Scientist: The target is a TusA family sulfurtransferase from Pyrobaculum: MSLFINCRLQYSVDELAVPGCPEGSLRAVAYIKEKQPGELVVKTVDEDCVKVLKLVLPLFNYFVVDEYREGEFHAVKVKRGKS

The starting nanobody is: QVQLVESGGGLVQAGGSLRLSCAASGLISSIKFMAWFRRAPGKEREFVAAITWSGGDTYYADSVKGRFTISRDHAKNTVSLQMNSLRPEDTAVYYCAAFLLLRDPYTGDFFLEFYWGQGTRVTVSA

Predicted structure:
Amino acid sequence: MSLFINCRLQYSVDELAVPGCPEGSLRAVAYIKEKQPGELVVKTVDEDCVKVLKLVLPLFNYFVVDEYREGEFHAVKVKRGKS
Amino acid sequence: QVQLVESGGGLVQAGGSLRLSCAASGLISSIKFMAWFRRAPGKEREFVAAITWSGGDTYYADSVKGRFTISRDHAKNTVSLQMNSLRPEDTAVYYCAAFLLLRDPYTGDFFLEFYWGQGTRVTVSA
């Protein structure tokens, strides 16, 4: 078995658009349980749903590292925490 | 199962105050946080405020920050929303919500579930 030298590659971060809350928070949780991404951007046109997502995602070990606007979307970037 | 019963809605003049209450019963040991949402006539439901059940941390929509205060009473299993400096645009049906973190006993996986109250109507006249 050969060892591969790990080269750093440019990757897009997973992005998920969700409806308003609380439904959007259920969708986000379903996504992270299925895909278990290292990072995720969750975006929605419902600005106040971002506040609900920021409460919900840490319950599943995903923590906010950035928050920004992207056109009409409000976006929150989360990273999976260490166990 | 969680049941939520809101109370305290009514008619008030602009600049006035109201206090909403939401009593929770049932599987309350699984509640992680409670929240208020509202639906104005012809509009979609929007988040108002939330409070974590264990730590008491609070979160507010920008439109109500500084005017509304969410609080909880662990002994009575209630959450309250003190609404001050009310404006006509605060007119809505206000819904209490409870967010539960449940564990599937077969798989061990955690999942999110939430419940709504019936709503209580708040009307703010000019």

Where do they meet?

Colleague: On a mostly helical target surface, where Pro22, Leu26, Val52, Leu55, Val56, Leu59 and Phe60 form a hydrophobic patch bordered by charged residues such as Lys33 and Lys51. The binder covers it with its CDR loops and framework aromatics. Numbering is sequential along each chain. Every structure and outcome here reflects a computational prediction rather than a laboratory measurement.

Scientist: What do Phe33Val and Ala50Ile do in the first round?

Colleague: The pair ranks lower, so the start stays. Binder Phe33, in CDR1, rests on target Leu55 and Val56, while Ala50, in CDR2, grazes that leucine. The variant has no reliable placement, so lost packing and crowding are only possible explanations.

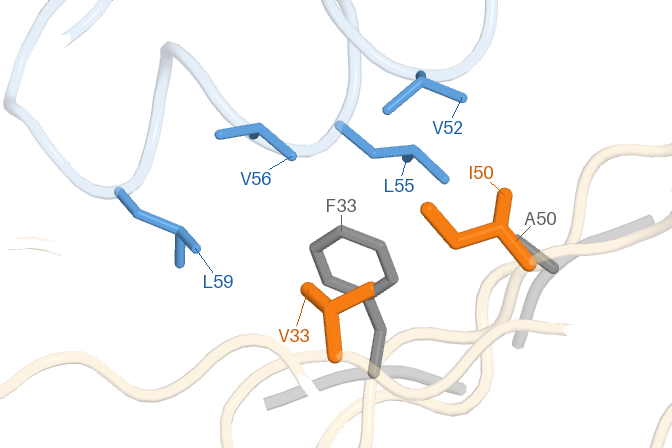
Phe33Val and Ala50Ile near target Leu55 and Val56, with old side chains gray, new ones orange and target residues blue. Here and below, any dashes link polar atoms that lie close in one sampled model; only those that persist from model to model count as bonds in the text.

Scientist: And Phe110Pro with Leu112Met, in CDR3?

Colleague: Predicted affinity rises, and both edits carry forward. Proline keeps the backbone hydrogen bond to target Lys33 and adds packing against target Phe60. Methionine, like leucine, meets target Leu26, Val56 and Phe60.

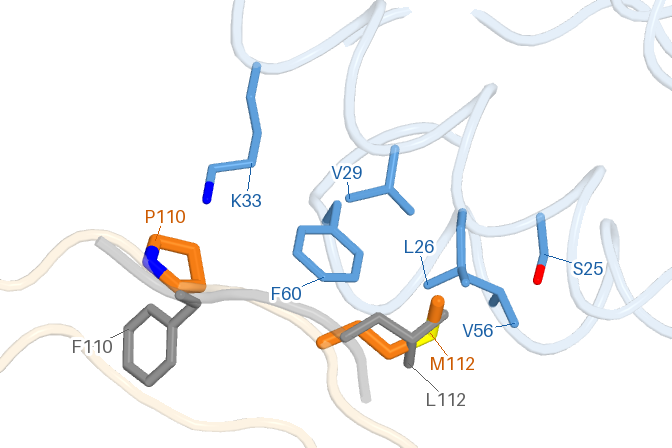
Leu112Met and Phe110Pro with target Leu26, Lys33, Val56 and Phe60.

Scientist: What about Ala50Val with Thr52Lys?

Colleague: The calculation strongly disfavors them. Both original residues only brush target Leu55, and the variant cannot be placed confidently. Added bulk may be responsible, but neither edit is isolated.

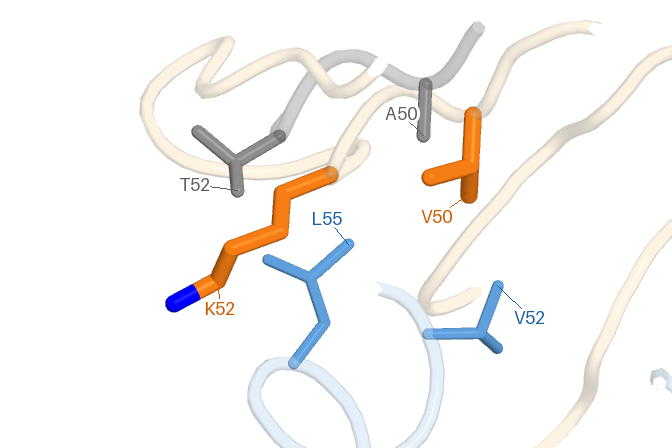
Ala50Val and Thr52Lys beside target Val52 and Leu55.

Scientist: How do Phe33Ile and Phe114Val fare?

Colleague: They rank higher and join the best design so far. Ile33 retains target Leu55 and Val56, and Val114 retains target Pro22 and Leu26. Binder Phe99 now also reaches target Val52 and Val56, so perhaps the smaller side chains let the surfaces settle closer.

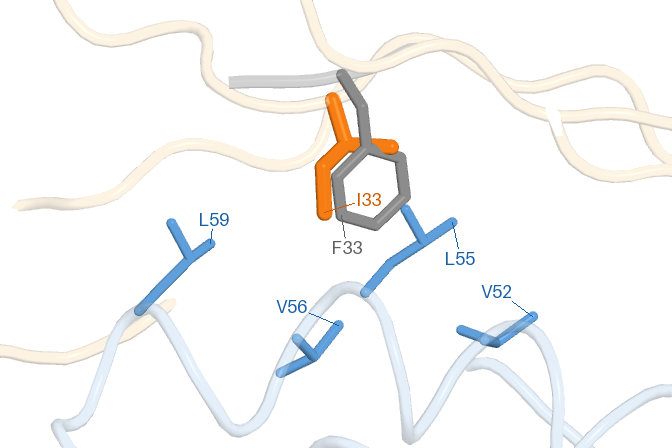
Phe33Ile among target Val52, Leu55, Val56 and Leu59.

Scientist: What comes of Ile33Thr, Tyr59Arg and Leu101Val?

Colleague: Predicted affinity is essentially unchanged, and none is kept. Threonine gives up isoleucine's close packing. However, arginine adds target Lys51 to tyrosine's contact with Leu55, valine adds target Leu59 alongside Phe60, and binder Met112 gains target Ser25 and Val29. Gains and losses may cancel.

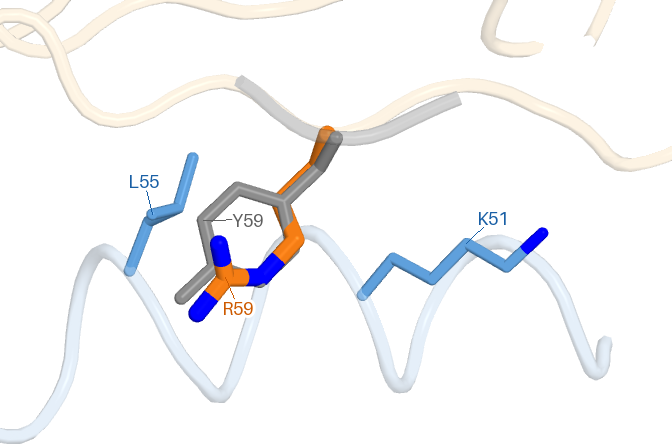
Tyr59Arg beside target Lys51 and Leu55.

Scientist: And Lys32Gly, Ile33Phe and Leu101Asp?

Colleague: That is a far poorer predicted binder, with no dependable arrangement. Beforehand, binder Lys32 lies against target Leu59, Ile33 against target Leu55 and Val56, and Leu101 against target Phe60. Earlier designs accommodate Phe33, so I suspect the lost lysine side chain or the carboxylate beside an aromatic ring.

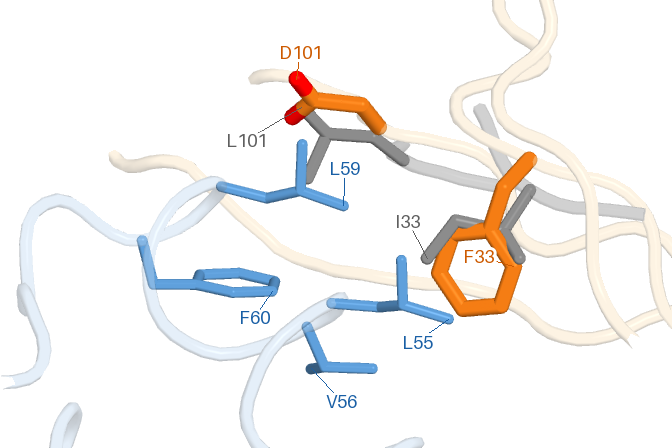
Ile33Phe and Leu101Asp with target Leu55, Val56, Leu59 and Phe60.

Scientist: What does Ile33Arg do alone?

Colleague: Predicted affinity falls sharply, and no convincing complex emerges. Isoleucine sits against target Leu55 and Val56, whose hydrocarbon side chains probably offer nothing to compensate for burying a long, charged residue.

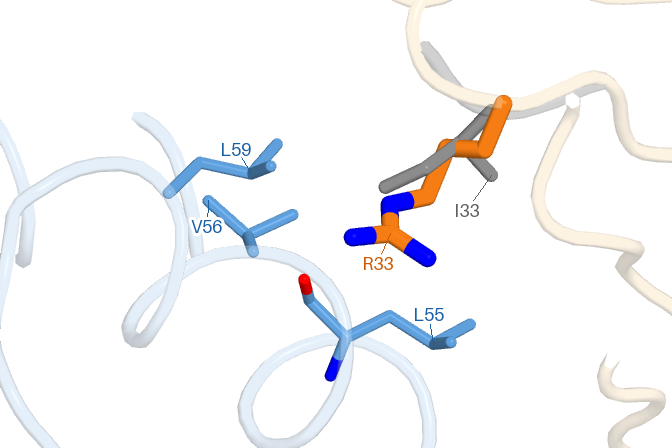
Ile33Arg laid onto the earlier design's pose, near target Leu55, Val56 and Leu59.

Scientist: And Pro110Gln?

Colleague: It ranks lower, so proline stays. The backbone hydrogen bond to target Lys33 survives, but packing against target Phe60 disappears. That suggests the proline ring itself contributes, perhaps also by stiffening the loop.

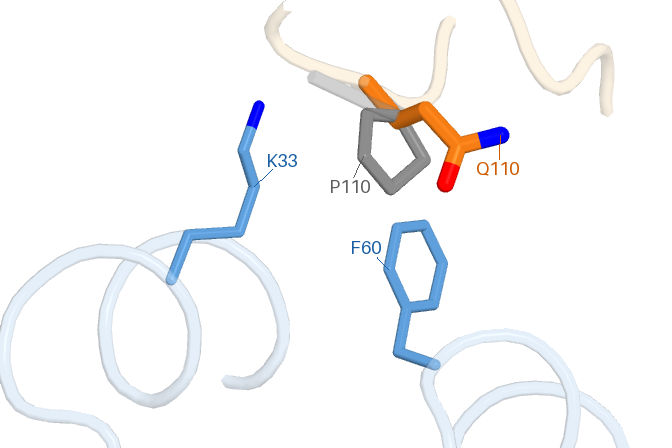
Pro110Gln beside target Lys33 and Phe60.

Scientist: How about Ile33Thr with Phe111Leu?

Colleague: They are predicted to impair binding greatly. Threonine only skims target Leu55 and Leu59, while binder residue 111 remains marginal to target Lys33 and Phe60. Binder Met112 gains target Val29, without rescuing the design. Weaker packing at binder position 33 may cost more without threonine's earlier companions, though Phe111Leu could matter too.

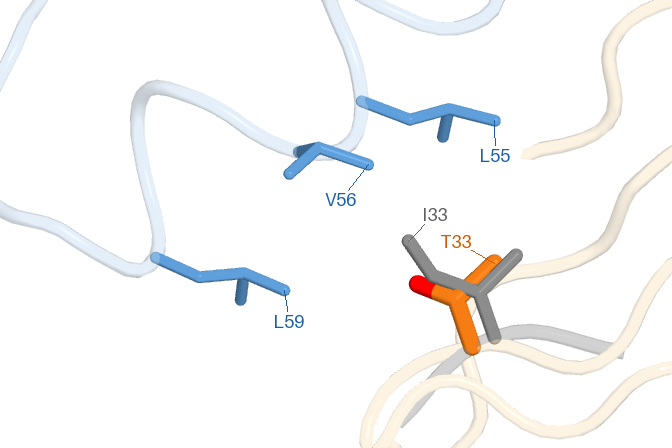
Ile33Thr near target Leu55, Val56 and Leu59.

Scientist: What happens with Ala50Tyr and Phe99Asn?

Colleague: The design ranks far lower, and its position is uncertain. Binder Phe99 spans target Pro22, Val52 and Val56, a surface that small, polar asparagine is unlikely to cover. Tyrosine may also be too large for alanine's place near target Leu55.

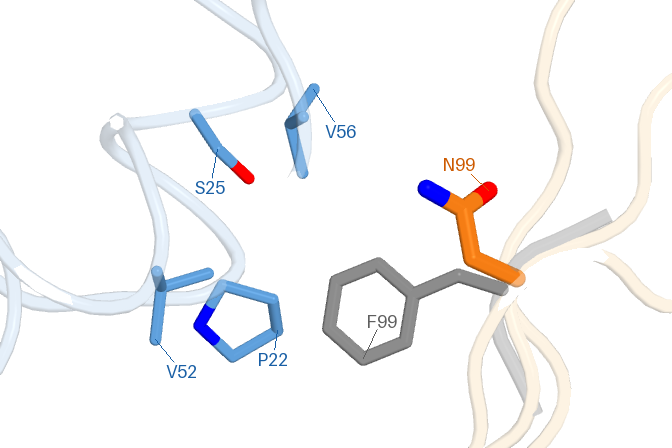
Phe99Asn superimposed on the earlier design's pose, with target Pro22, Ser25, Val52 and Val56.

Scientist: And Ile33Glu with Phe99Arg?

Colleague: They are heavily disfavored by the calculation, leaving no trustworthy geometry. Both replace hydrophobic residues that meet around target Val56. Stripping water from charges there is probably costly.

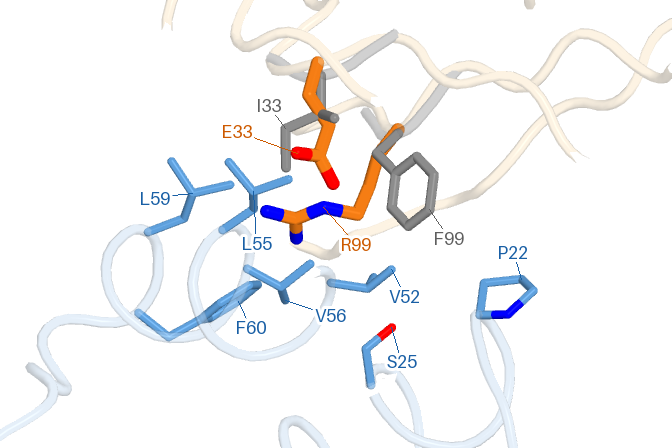
Phe99Arg and Ile33Glu laid onto the earlier design's pose, near target Pro22, Val52, Leu55 and Val56.

Scientist: What does Thr52Val change?

Colleague: The ranking holds about level, and threonine stays. Both similarly sized side chains make only glancing contact with target Leu55, so the hydroxyl seems to matter little.

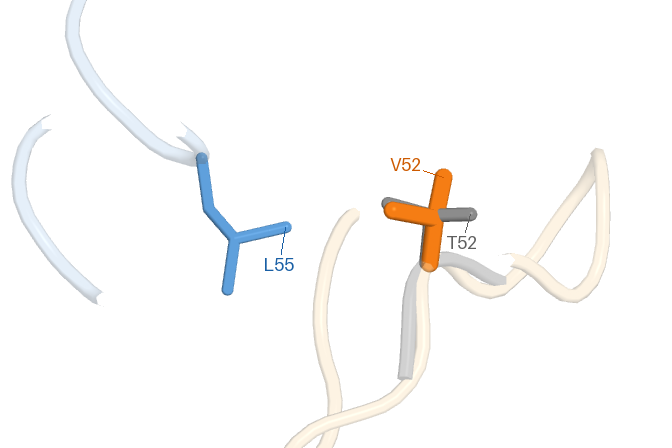
Thr52Val beside target Leu55.

Scientist: How does the round with Ser29Gly, Leu101Lys and Phe111Tyr go?

Colleague: It gives a better predicted binder, and all three carry forward. Lys101 keeps leucine's contact with target Phe60 and adds a hydrogen bond to the backbone of target Leu59, plausibly using both its hydrocarbon stem and its amine. Tyr111 remains peripheral, and binder residue 29 has no stable contact either way. Binder Asp109 gains target Lys33, and Met112 gains target Ser25 and Val29. No single edit can take the credit.

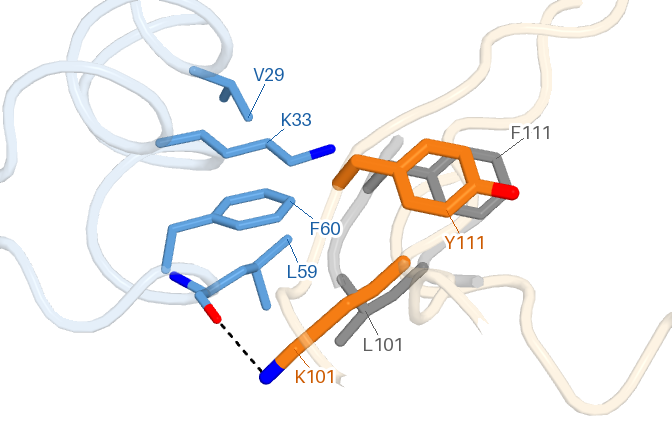
Leu101Lys and Phe111Tyr with target Val29, Lys33, Leu59 and Phe60.

Scientist: And Tyr59Met?

Colleague: Predicted affinity rises substantially, making this the best design so far. Tyrosine lies only against target Leu55, whereas methionine also meets target Lys51 and Lys54. Its flexible chain probably fits along the nonpolar stems of those lysines better than a rigid ring does.

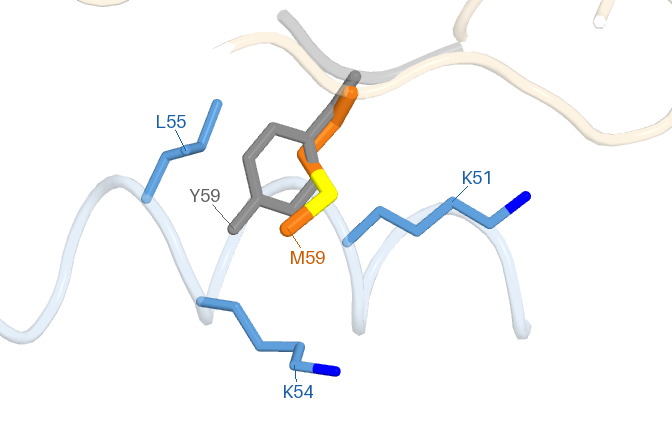
Tyr59Met with target Lys51, Lys54 and Leu55.

Scientist: What about Lys32Gln, Thr52Lys and Glu113Val?

Colleague: Together they rank lower and are dropped. The edited positions keep their respective contacts: packing against target Leu59, packing against target Leu55, and a light touch on target Leu26. Binder Phe47 loses target Lys51, but the contacts do not reveal which edit is responsible.

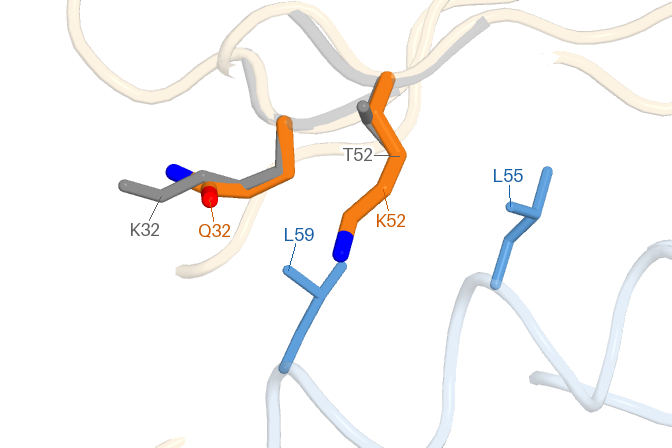
Thr52Lys and Lys32Gln near target Leu55 and Leu59.

Scientist: And Ala50Thr with Val114Thr?

Colleague: Predicted affinity falls steeply. Thr50 sits more closely against target Leu55 than alanine does, but Thr114 loses valine's contact with target Pro22 and scarcely reaches target Leu26. A hydroxyl may suit that nonpolar spot poorly, although Ala50Thr could share the blame.

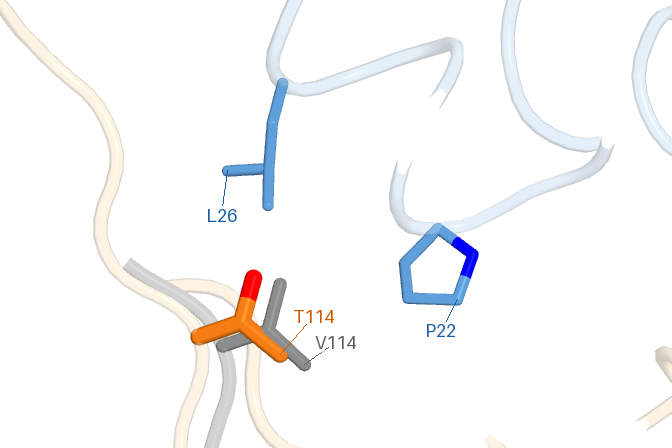
Val114Thr beside target Pro22 and Leu26.

Scientist: Which design is best overall?

Colleague: The one carrying Ser29Gly, Phe33Ile, Tyr59Met, Leu101Lys, Phe110Pro, Phe111Tyr, Leu112Met and Phe114Val. It ranks far above the start, with a confidently predicted interface: QVQLVESGGGLVQAGGSLRLSCAASGLIGSIKIMAWFRRAPGKEREFVAAITWSGGDTMYADSVKGRFTISRDHAKNTVSLQMNSLRPEDTAVYYCAAFLKLRDPYTGDPYMEVYWGQGTRVTVSA

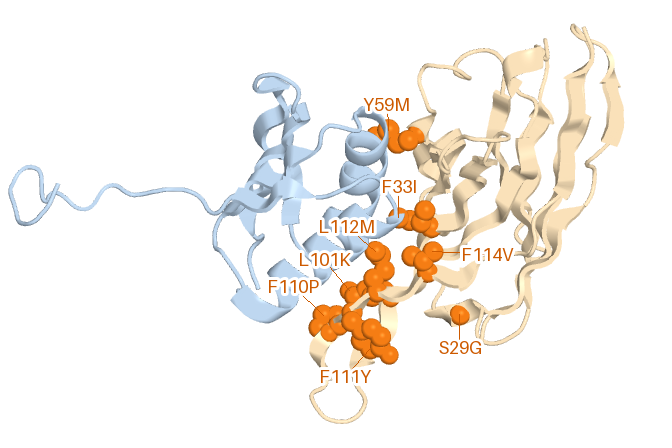
The whole final complex, target pale blue and binder pale orange, with side chains that differ from the start as orange spheres.

Scientist: So what does this target want from a binder?

Colleague: The predictions favor well-fitted hydrophobic side chains across the central patch. Binder Ile33 covers target Leu55, Val56 and Leu59, while binder Phe99, Met112 and Val114 together cover target Pro22, Leu26, Val52 and Phe60. Framework Phe37, Phe47 and Trp116 add packing, and binder Asp62 forms a salt bridge with target Lys51, though no edit tests these.

Toward the edges, single edits support flexible Met59 along the target's lysines and Pro110 against target Phe60. Binder Lys101 suggests that a charge is acceptable where its stem can pack and its tip finds a partner.

The predictions disfavor arginine at binder position 33. From combined edits, they also caution against polar replacements at binder positions 33, 99 and 114, aspartate at 101, and anything larger than alanine at 50.